Side-chain swaps in an antibody Fv against RusA

The target was endodeoxyribonuclease RusA, an enzyme that resolves Holliday junctions in DNA. The site spanned a helix, arginine-rich strands and the neighbouring loops.

Target sequence: MAKIWKYTIDLPPMGTPRPRTRRLDDGRTITYYDRAYSEYLDAIQARLIRDKAINDDFFDVVNTELGVKAEVMFYVQAPRSQNRLKKLTRTTAPDIDNLLKAVLDGIFRGLEVKDSRIAMVSMAKFQEIDNPRTEIVLRGIE

Starting design: VH: QVQLVQSGAEVKKPGASVKVSCKAFGYTFTDELIHWVRQAPGQGLEWVGWINPEYGFTNYAQKFQGRVTMTRDTSISTAYMELSRLRSDDTAVYYCAREDVDLQAFDIWGQGTMVTVSS VL: DIQMTQSPSSVSASVGDRVTIACRASESIDYSLNWYQQRPGKAPQLLIYAASMLHSGVPSRFSGSGSGTDFTLTINSLQPEDFATYYCQQDKRSPLTFGGGTKLEIK

Predicted structure:
Amino acid sequence: MAKIWKYTIDLPPMGTPRPRTRRLDDGRTITYYDRAYSEYLDAIQARLIRDKAINDDFFDVVNTELGVKAEVMFYVQAPRSQNRLKKLTRTTAPDIDNLLKAVLDGIFRGLEVKDSRIAMVSMAKFQEIDNPRTEIVLRGIE
Amino acid sequence: QVQLVQSGAEVKKPGASVKVSCKAFGYTFTDELIHWVRQAPGQGLEWVGWINPEYGFTNYAQKFQGRVTMTRDTSISTAYMELSRLRSDDTAVYYCAREDVDLQAFDIWGQGTMVTVSS
Amino acid sequence: DIQMTQSPSSVSASVGDRVTIACRASESIDYSLNWYQQRPGKAPQLLIYAASMLHSGVPSRFSGSGSGTDFTLTINSLQPEDFATYYCQQDKRSPLTFGGGTKLEIK
Repeated sequence: MAKIWKYTIDLPPMGTPRPRTRRLDDGRTITYYDRAYSEYLDAIQARLIRDKAINDDFFDVVNTELGVKAEVMFYVQAPRSQNRLKKLTRTTAPDIDNLLKAVLDGIFRGLEVKDSRIAMVSMAKFQEIDNPRTEIVLRGIE
Repeated sequence: QVQLVQSGAEVKKPGASVKVSCKAFGYTFTDELIHWVRQAPGQGLEWVGWINPEYGFTNYAQKFQGRVTMTRDTSISTAYMELSRLRSDDTAVYYCAREDVDLQAFDIWGQGTMVTVSS
Repeated sequence: DIQMTQSPSSVSASVGDRVTIACRASESIDYSLNWYQQRPGKAPQLLIYAASMLHSGVPSRFSGSGSGTDFTLTINSLQPEDFATYYCQQDKRSPLTFGGGTKLEIK
């Protein structure tokens, strides 16, 4: 009986952008996000569905009484013109908090259980040339 | 002063590949999306896909999935579209277009690149 | 995929006429519709976004209306430079799709 859920998102990591608003002729004010962000979340969800990753193990972890610790490694796309990385850690945009928000928004999208279940986080941001991705471990807190 | 400038016309044989460039001027290249849209002679507009220049994330129309690759080089503000395994019905003018994220519409278009595929 | 149907495919009109062009989506796209003008041999140009919002620099004789599935582009008092092909395009979700176009010709 594992209180651990692991998953790798094989997409270049993207941070949550600033939300945008528009006033329509019918008087509504709507909030929307950049197309790239909305489709990034769709792509995360499609991968989770393809891999059947939102399973009993996932719910066992996220429903742990004391909550969840998220351990997240971001491998951010480096320029393809580089044959090797200048350094392993990424110290430029995107901001690591925006990266975390995007991935959690993607994973918890449409679920009754919320990412507010995450009480603890550790994360790191690296550079990657050939295999940009997000590696995620969710652990039940004991 | 905002503009997109594309590479010149290409003539290719069936089975070859073509790579079209699209250089951006007058705005921050990584702030807006680049779409590719094609138009066969005498025909309407057909969406090929988009690239986010900041993150390199892409989305392609299913018709082109497996044959198209969109890339960019942010150091020279240039987007690329490569189409492989060309066939005669790929003959078209290929446009790059900027989607302004506030408008969600293509507010700036390149001049177009004619790609002719013939034996 | 969201199919976009334009009508008519062509229309002949005179300078000073009022012309309407229809665009219908195969499902609701709410306000997520754009209109483009393409002059012969040129790239398209944005006229209207979000169904009814006039793009900067576009003359006020152009207007857009509609929501949901049925949309209209109206040109009041045609000018010589308006003889072109017009395309609607939905931006609700990928794949982004265009109408078949409406060619506006001088009578």

All structures and changes in binding came from computation, not measurement. Numbering is sequential along each chain. Antibody residues are marked heavy or light, and unmarked residues belong to the target.

At the start, the second heavy-chain loop lay against the helix at Ala36 and Glu39 and reached Met14. The third formed salt bridges with Arg20 and Arg35, while the light chain covered the stretch from Arg22 to Ile30 and also touched the helix.

Trial 1. For the light Met53→Phe variant, predicted binding to the target was better. In the second light-chain loop, the methionine had only grazed Asp25, whereas the phenylalanine rested against Arg22 and Leu24. Its flat ring probably suited the leucine and the hydrocarbon stem of the arginine. This variant became the working design.

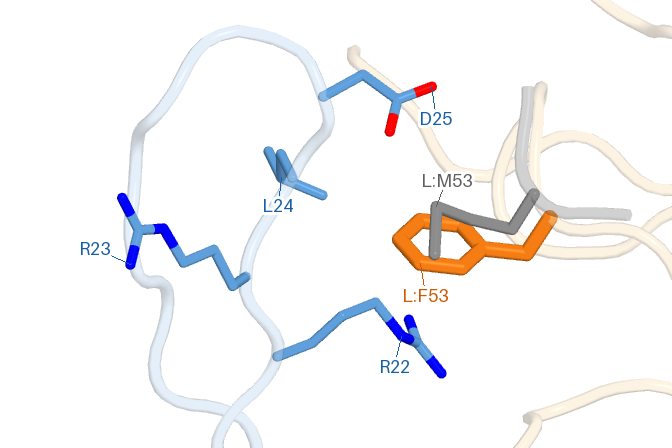
Light Met53→Phe is shown with the old side chain in gray, the new one in orange, and target Arg22, Arg23, Leu24 and Asp25 in blue. Only one of the repeated predictions is pictured each time, with dashes for its possible hydrogen bonds; a bond that most other predictions lack is treated as absent in the text.

Trial 2. With light Tyr31→Lys in place, computed binding was far weaker than for the working design. The tyrosine, in the first light-chain loop, had leaned on Leu24 and Ile30, but the variant could not be placed reliably. Trading a ring for a positive charge near Arg22 and Arg28 was a plausible cause. The tyrosine stayed.

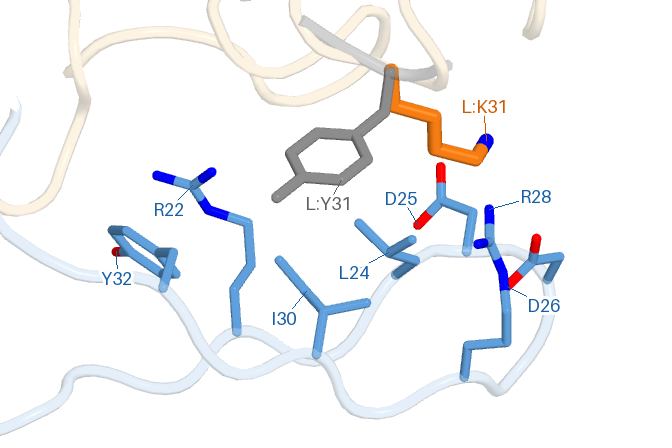
Light Tyr31→Lys is laid onto the earlier design's pose, near target Arg22, Leu24, Arg28 and Ile30.

Trial 3. Edited by heavy Phe57→Glu and heavy Val101→Arg, the antibody was expected to bind far less strongly. The phenylalanine, in the second loop, had nestled among Leu11, Met14, Glu39, Tyr40 and Ala43, and the valine, in the third, had touched Arg20 and Asp34. No trustworthy pose emerged. A carboxylate in a largely nonpolar patch could have been costly, as could an arginine beside Arg20, but the trial did not separate them. Neither swap was kept.

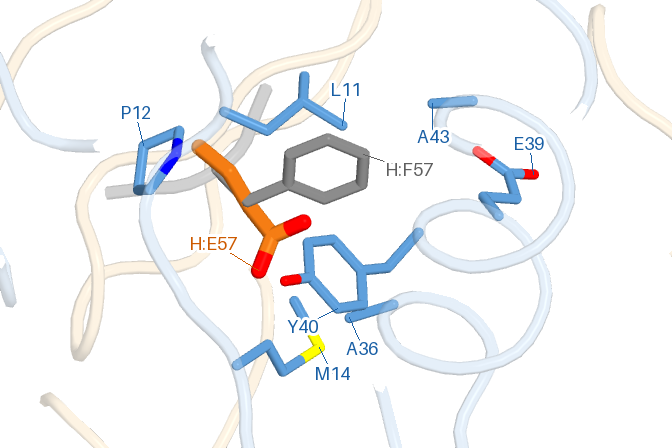
Heavy Phe57→Glu is laid onto the earlier design's pose, among target Leu11, Met14, Glu39, Tyr40 and Ala43.

Trial 4. In the presence of light Phe53→Trp, modelled binding appeared diminished. The tryptophan gave up the packing against Arg22 and Leu24 and merely brushed Arg23 and Asp25. Farther away, heavy Tyr55 lost its hydrogen bond to the Gly15 backbone. The double ring seemed too large to sit where the single ring had, and phenylalanine was retained.

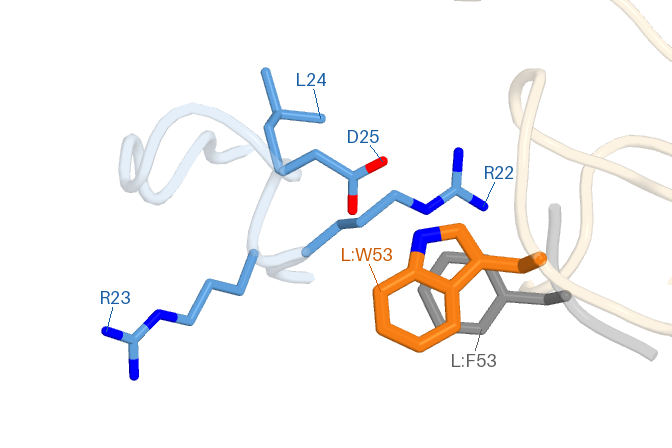
Light Phe53→Trp is shown beside target Arg22, Arg23, Leu24 and Asp25.

Trial 5. For the variant with heavy Tyr55→Met and heavy Val101→Tyr, predicted binding was far worse. Heavy Tyr55 had lain against Pro13, Met14 and Pro94 and bonded to the Gly15 backbone. Methionine lacks both its ring and its hydroxyl, and a tyrosine at heavy 101 may have crowded Arg20 and Asp34. With two swaps and no dependable pose, the cause remained open. Both were dropped.

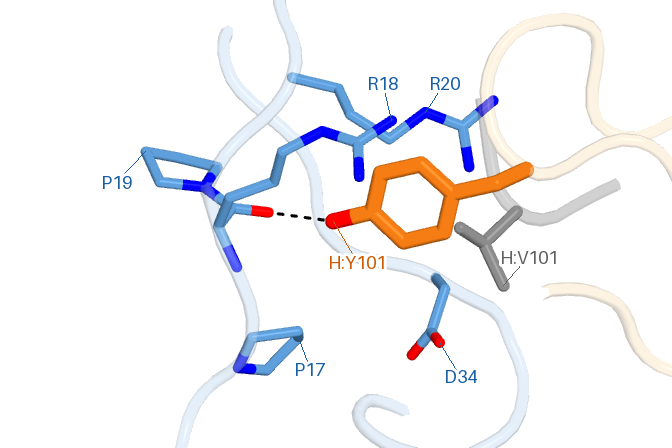
Heavy Val101→Tyr is shown with target Pro17, Arg18, Pro19, Arg20 and Asp34.

Trial 6. With heavy Trp50→Phe in place, computed binding was stronger than for the working design. The tryptophan, in the second loop, had touched Ala36 and Glu39 and hydrogen-bonded to the latter. Phenylalanine lost that bond but kept the packing and added Arg35, while heavy Phe57 left Leu11 and met Ala36. The smaller ring may have let the helix settle more snugly. The swap was carried forward.

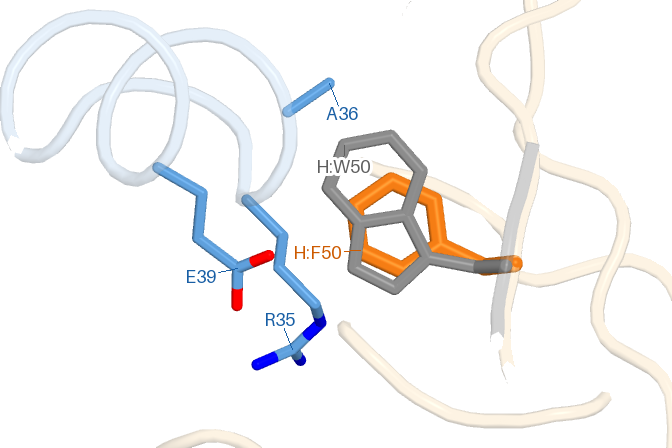
Heavy Trp50→Phe is shown against target Arg35, Ala36 and Glu39.

Trial 7. Once edited by heavy Phe50→Leu, the antibody was expected to bind less strongly. Leucine reached only Glu39, and heavy Asn52 and heavy Phe57 also lost touch with Ala36. Contacts gained elsewhere apparently did not make up for the ring's coverage of the helix. The working design kept phenylalanine.

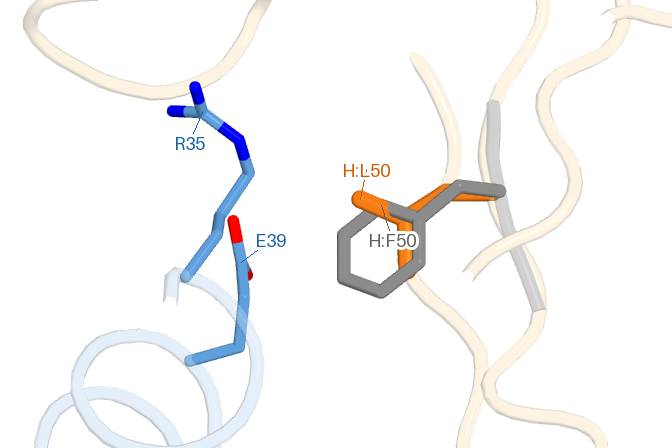
Heavy Phe50→Leu is shown near target Arg35 and Glu39, with the old binder laid onto the new pose.

Trial 8. In the presence of heavy Leu33→Asn and heavy Gln104→Arg, modelled binding appeared enhanced. In the first loop, leucine's contact with Ala36 gave way to a hydrogen bond from asparagine to Asp34, which heavy Asn52 now bonded as well. In the third loop, arginine kept the glutamine's packing against Tyr32, bonded to the Tyr33 backbone and lay against Arg35 despite their shared charge. The added hydrogen bonds probably outweighed that repulsion, although neither swap could be credited alone. Both entered the working design.

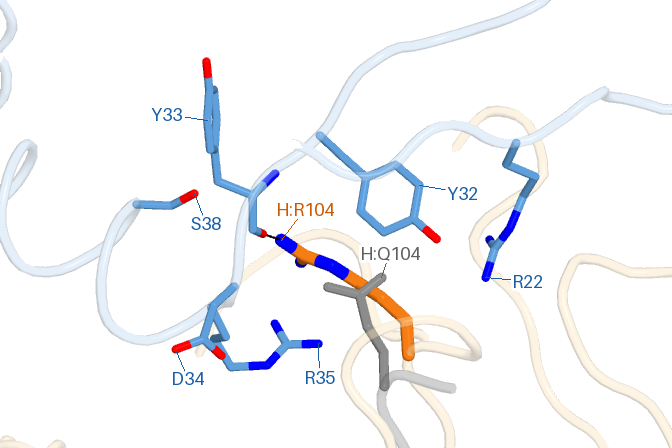
Heavy Gln104→Arg is shown with target Arg22, Tyr32, Tyr33, Asp34 and Arg35.

Trial 9. For the heavy Asn59→His variant, predicted binding was essentially no different. At this second-loop position, histidine still touched Glu39 but lacked the asparagine's hydrogen bond to it. That bond apparently added little, as is common when water can supply a replacement. Asparagine stayed.

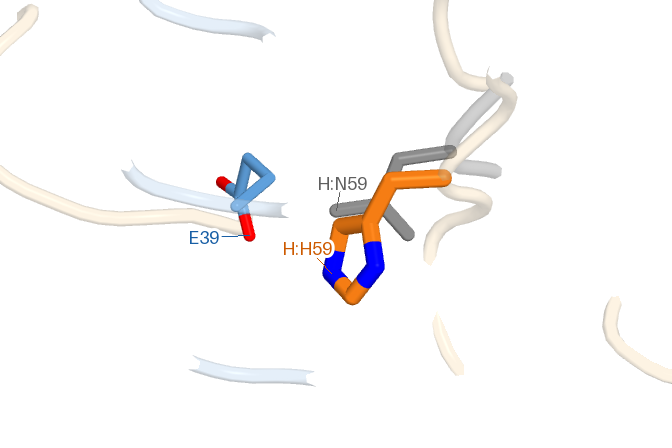
Heavy Asn59→His is shown next to target Glu39.

Trial 10. With heavy Phe50→Trp in place, computed binding was far weaker than for the working design. The restored tryptophan touched Arg35, Ala36 and Glu39 and regained its hydrogen bond, so its own contacts did not explain the drop. Nearby, heavy Asn52 lost its bond to Asp34 and heavy Phe57 parted from Ala36, suggesting that the bulkier ring disturbed its neighbours. Phenylalanine was kept, in agreement with trial 6.

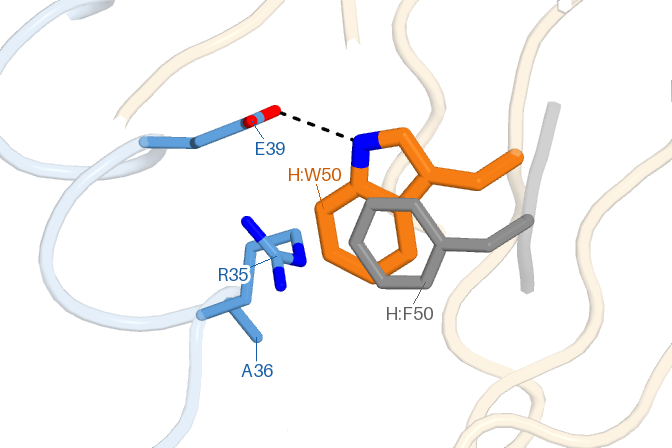
Heavy Phe50→Trp is shown facing target Arg35, Ala36 and Glu39.

Trial 11. Edited by heavy Val101→Pro, the antibody was expected to bind about as strongly. Proline held the contact with Arg20, lost that with Asp34 and gained a backbone hydrogen bond to Tyr32, while the bond from heavy Asn52 to Asp34 disappeared. Gains and losses seemed to cancel, and valine remained.

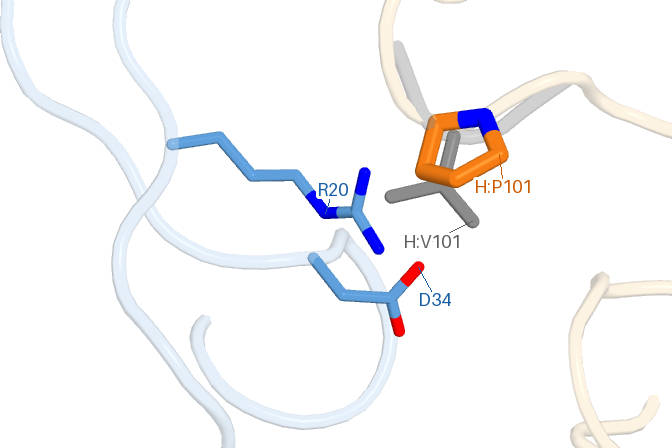
Heavy Val101→Pro is shown with target Arg20 and Asp34.

Trial 12. In the presence of heavy Asn33→Tyr, modelled binding appeared greatly diminished. Tyrosine spread over Asp34, Arg35 and Ala36, but Asp34 lost its hydrogen bonds from heavy positions 33 and 52 and its contact with heavy Val101. Covering a carboxylate while removing its polar partners was the likely cost. The swap was discarded.

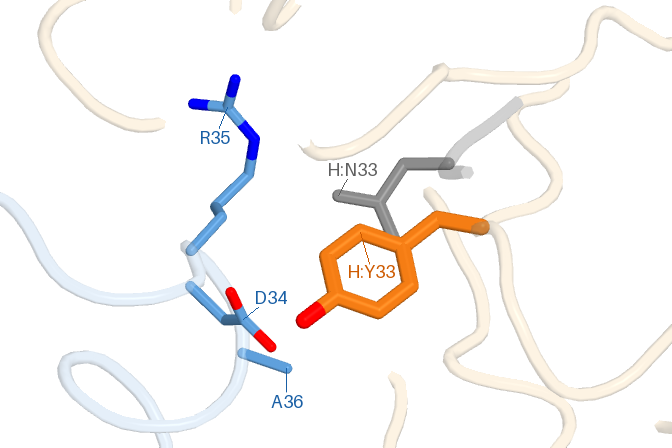
Heavy Asn33→Tyr is shown beside target Asp34, Arg35 and Ala36.

Trial 13. For the heavy Val101→Thr variant, predicted binding was about the same. Threonine, branched like valine, preserved the contacts with Arg20 and Asp34, and its backbone bonded to Tyr32. Heavy Asn52 again lost its bond to Asp34, so that loss alone was unlikely to explain the large drops in trials 10 and 12. The working design was unchanged.

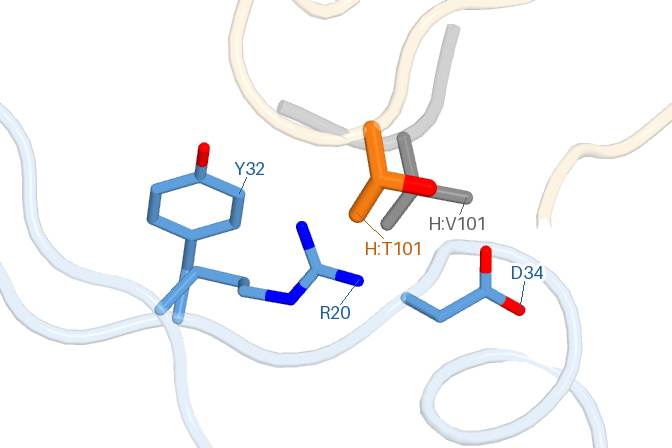
Heavy Val101→Thr is shown with target Arg20, Tyr32 and Asp34.

Trial 14. With heavy Asp102→Trp and light Asp91→Tyr in place, computed binding was far weaker than for the working design. Both third-loop positions kept their backbone hydrogen bonds, heavy 102 to Arg22 and Tyr32 and light 91 to Arg35. However, the salt bridge from heavy 102 to Arg20 became simple packing, and heavy Tyr55 lost its bond to Gly15. Replacing two acids with bulky rings probably suited this basic surface poorly, though each swap's share was unknown. Neither was adopted.

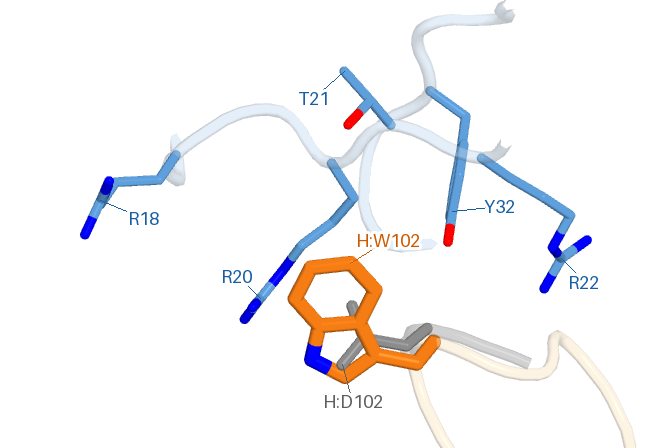
Heavy Asp102→Trp is shown among target Arg18, Arg20, Thr21, Arg22 and Tyr32.

The best design overall came from trial 8 and carried light Met53→Phe, heavy Trp50→Phe, heavy Leu33→Asn and heavy Gln104→Arg. It was predicted to bind far better than the starting design, and its interface was modelled with confidence.

Final design: VH: QVQLVQSGAEVKKPGASVKVSCKAFGYTFTDENIHWVRQAPGQGLEWVGFINPEYGFTNYAQKFQGRVTMTRDTSISTAYMELSRLRSDDTAVYYCAREDVDLRAFDIWGQGTMVTVSS VL: DIQMTQSPSSVSASVGDRVTIACRASESIDYSLNWYQQRPGKAPQLLIYAASFLHSGVPSRFSGSGSGTDFTLTINSLQPEDFATYYCQQDKRSPLTFGGGTKLEIK

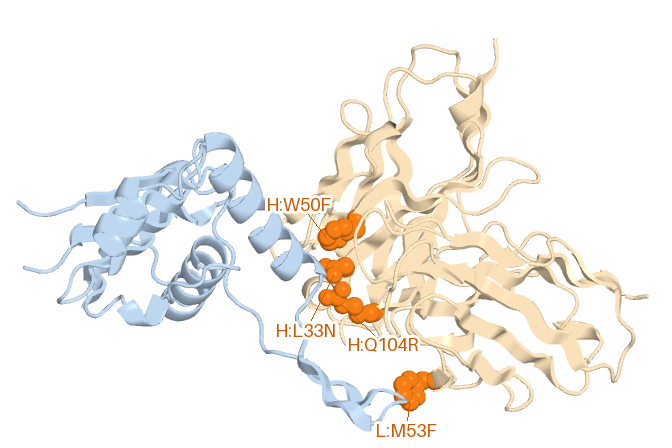
The whole final complex is shown with the target in pale blue, the binder in pale orange and the side chains that differ from the start as orange spheres.

Against this target, the predictions favored single aromatic rings at heavy 50, facing the helix, and at light 53, facing Arg22 and Leu24. At both, phenylalanine outdid tryptophan and the non-aromatic residue tested. They also favored, as a pair, a small hydrogen-bond donor at heavy 33 for Asp34 and an arginine at heavy 104 that reached the Tyr33 backbone.

The rest of the modelled interface drew on aromatics at light 31, heavy 55 and heavy 57, and on acids at heavy 99, heavy 102 and light 30 paired with Arg35, Arg20 and Arg28. Of these, only light 31 was tested alone. Heavy 59 tolerated histidine, and heavy 101 tolerated proline or threonine, without gain. The predictions argued against lysine at light 31 and a bulky ring at heavy 33. Less directly, through paired swaps, they also argued against removing the rings at heavy 55 and 57, enlarging heavy 101, or replacing the acids that faced the target's arginines.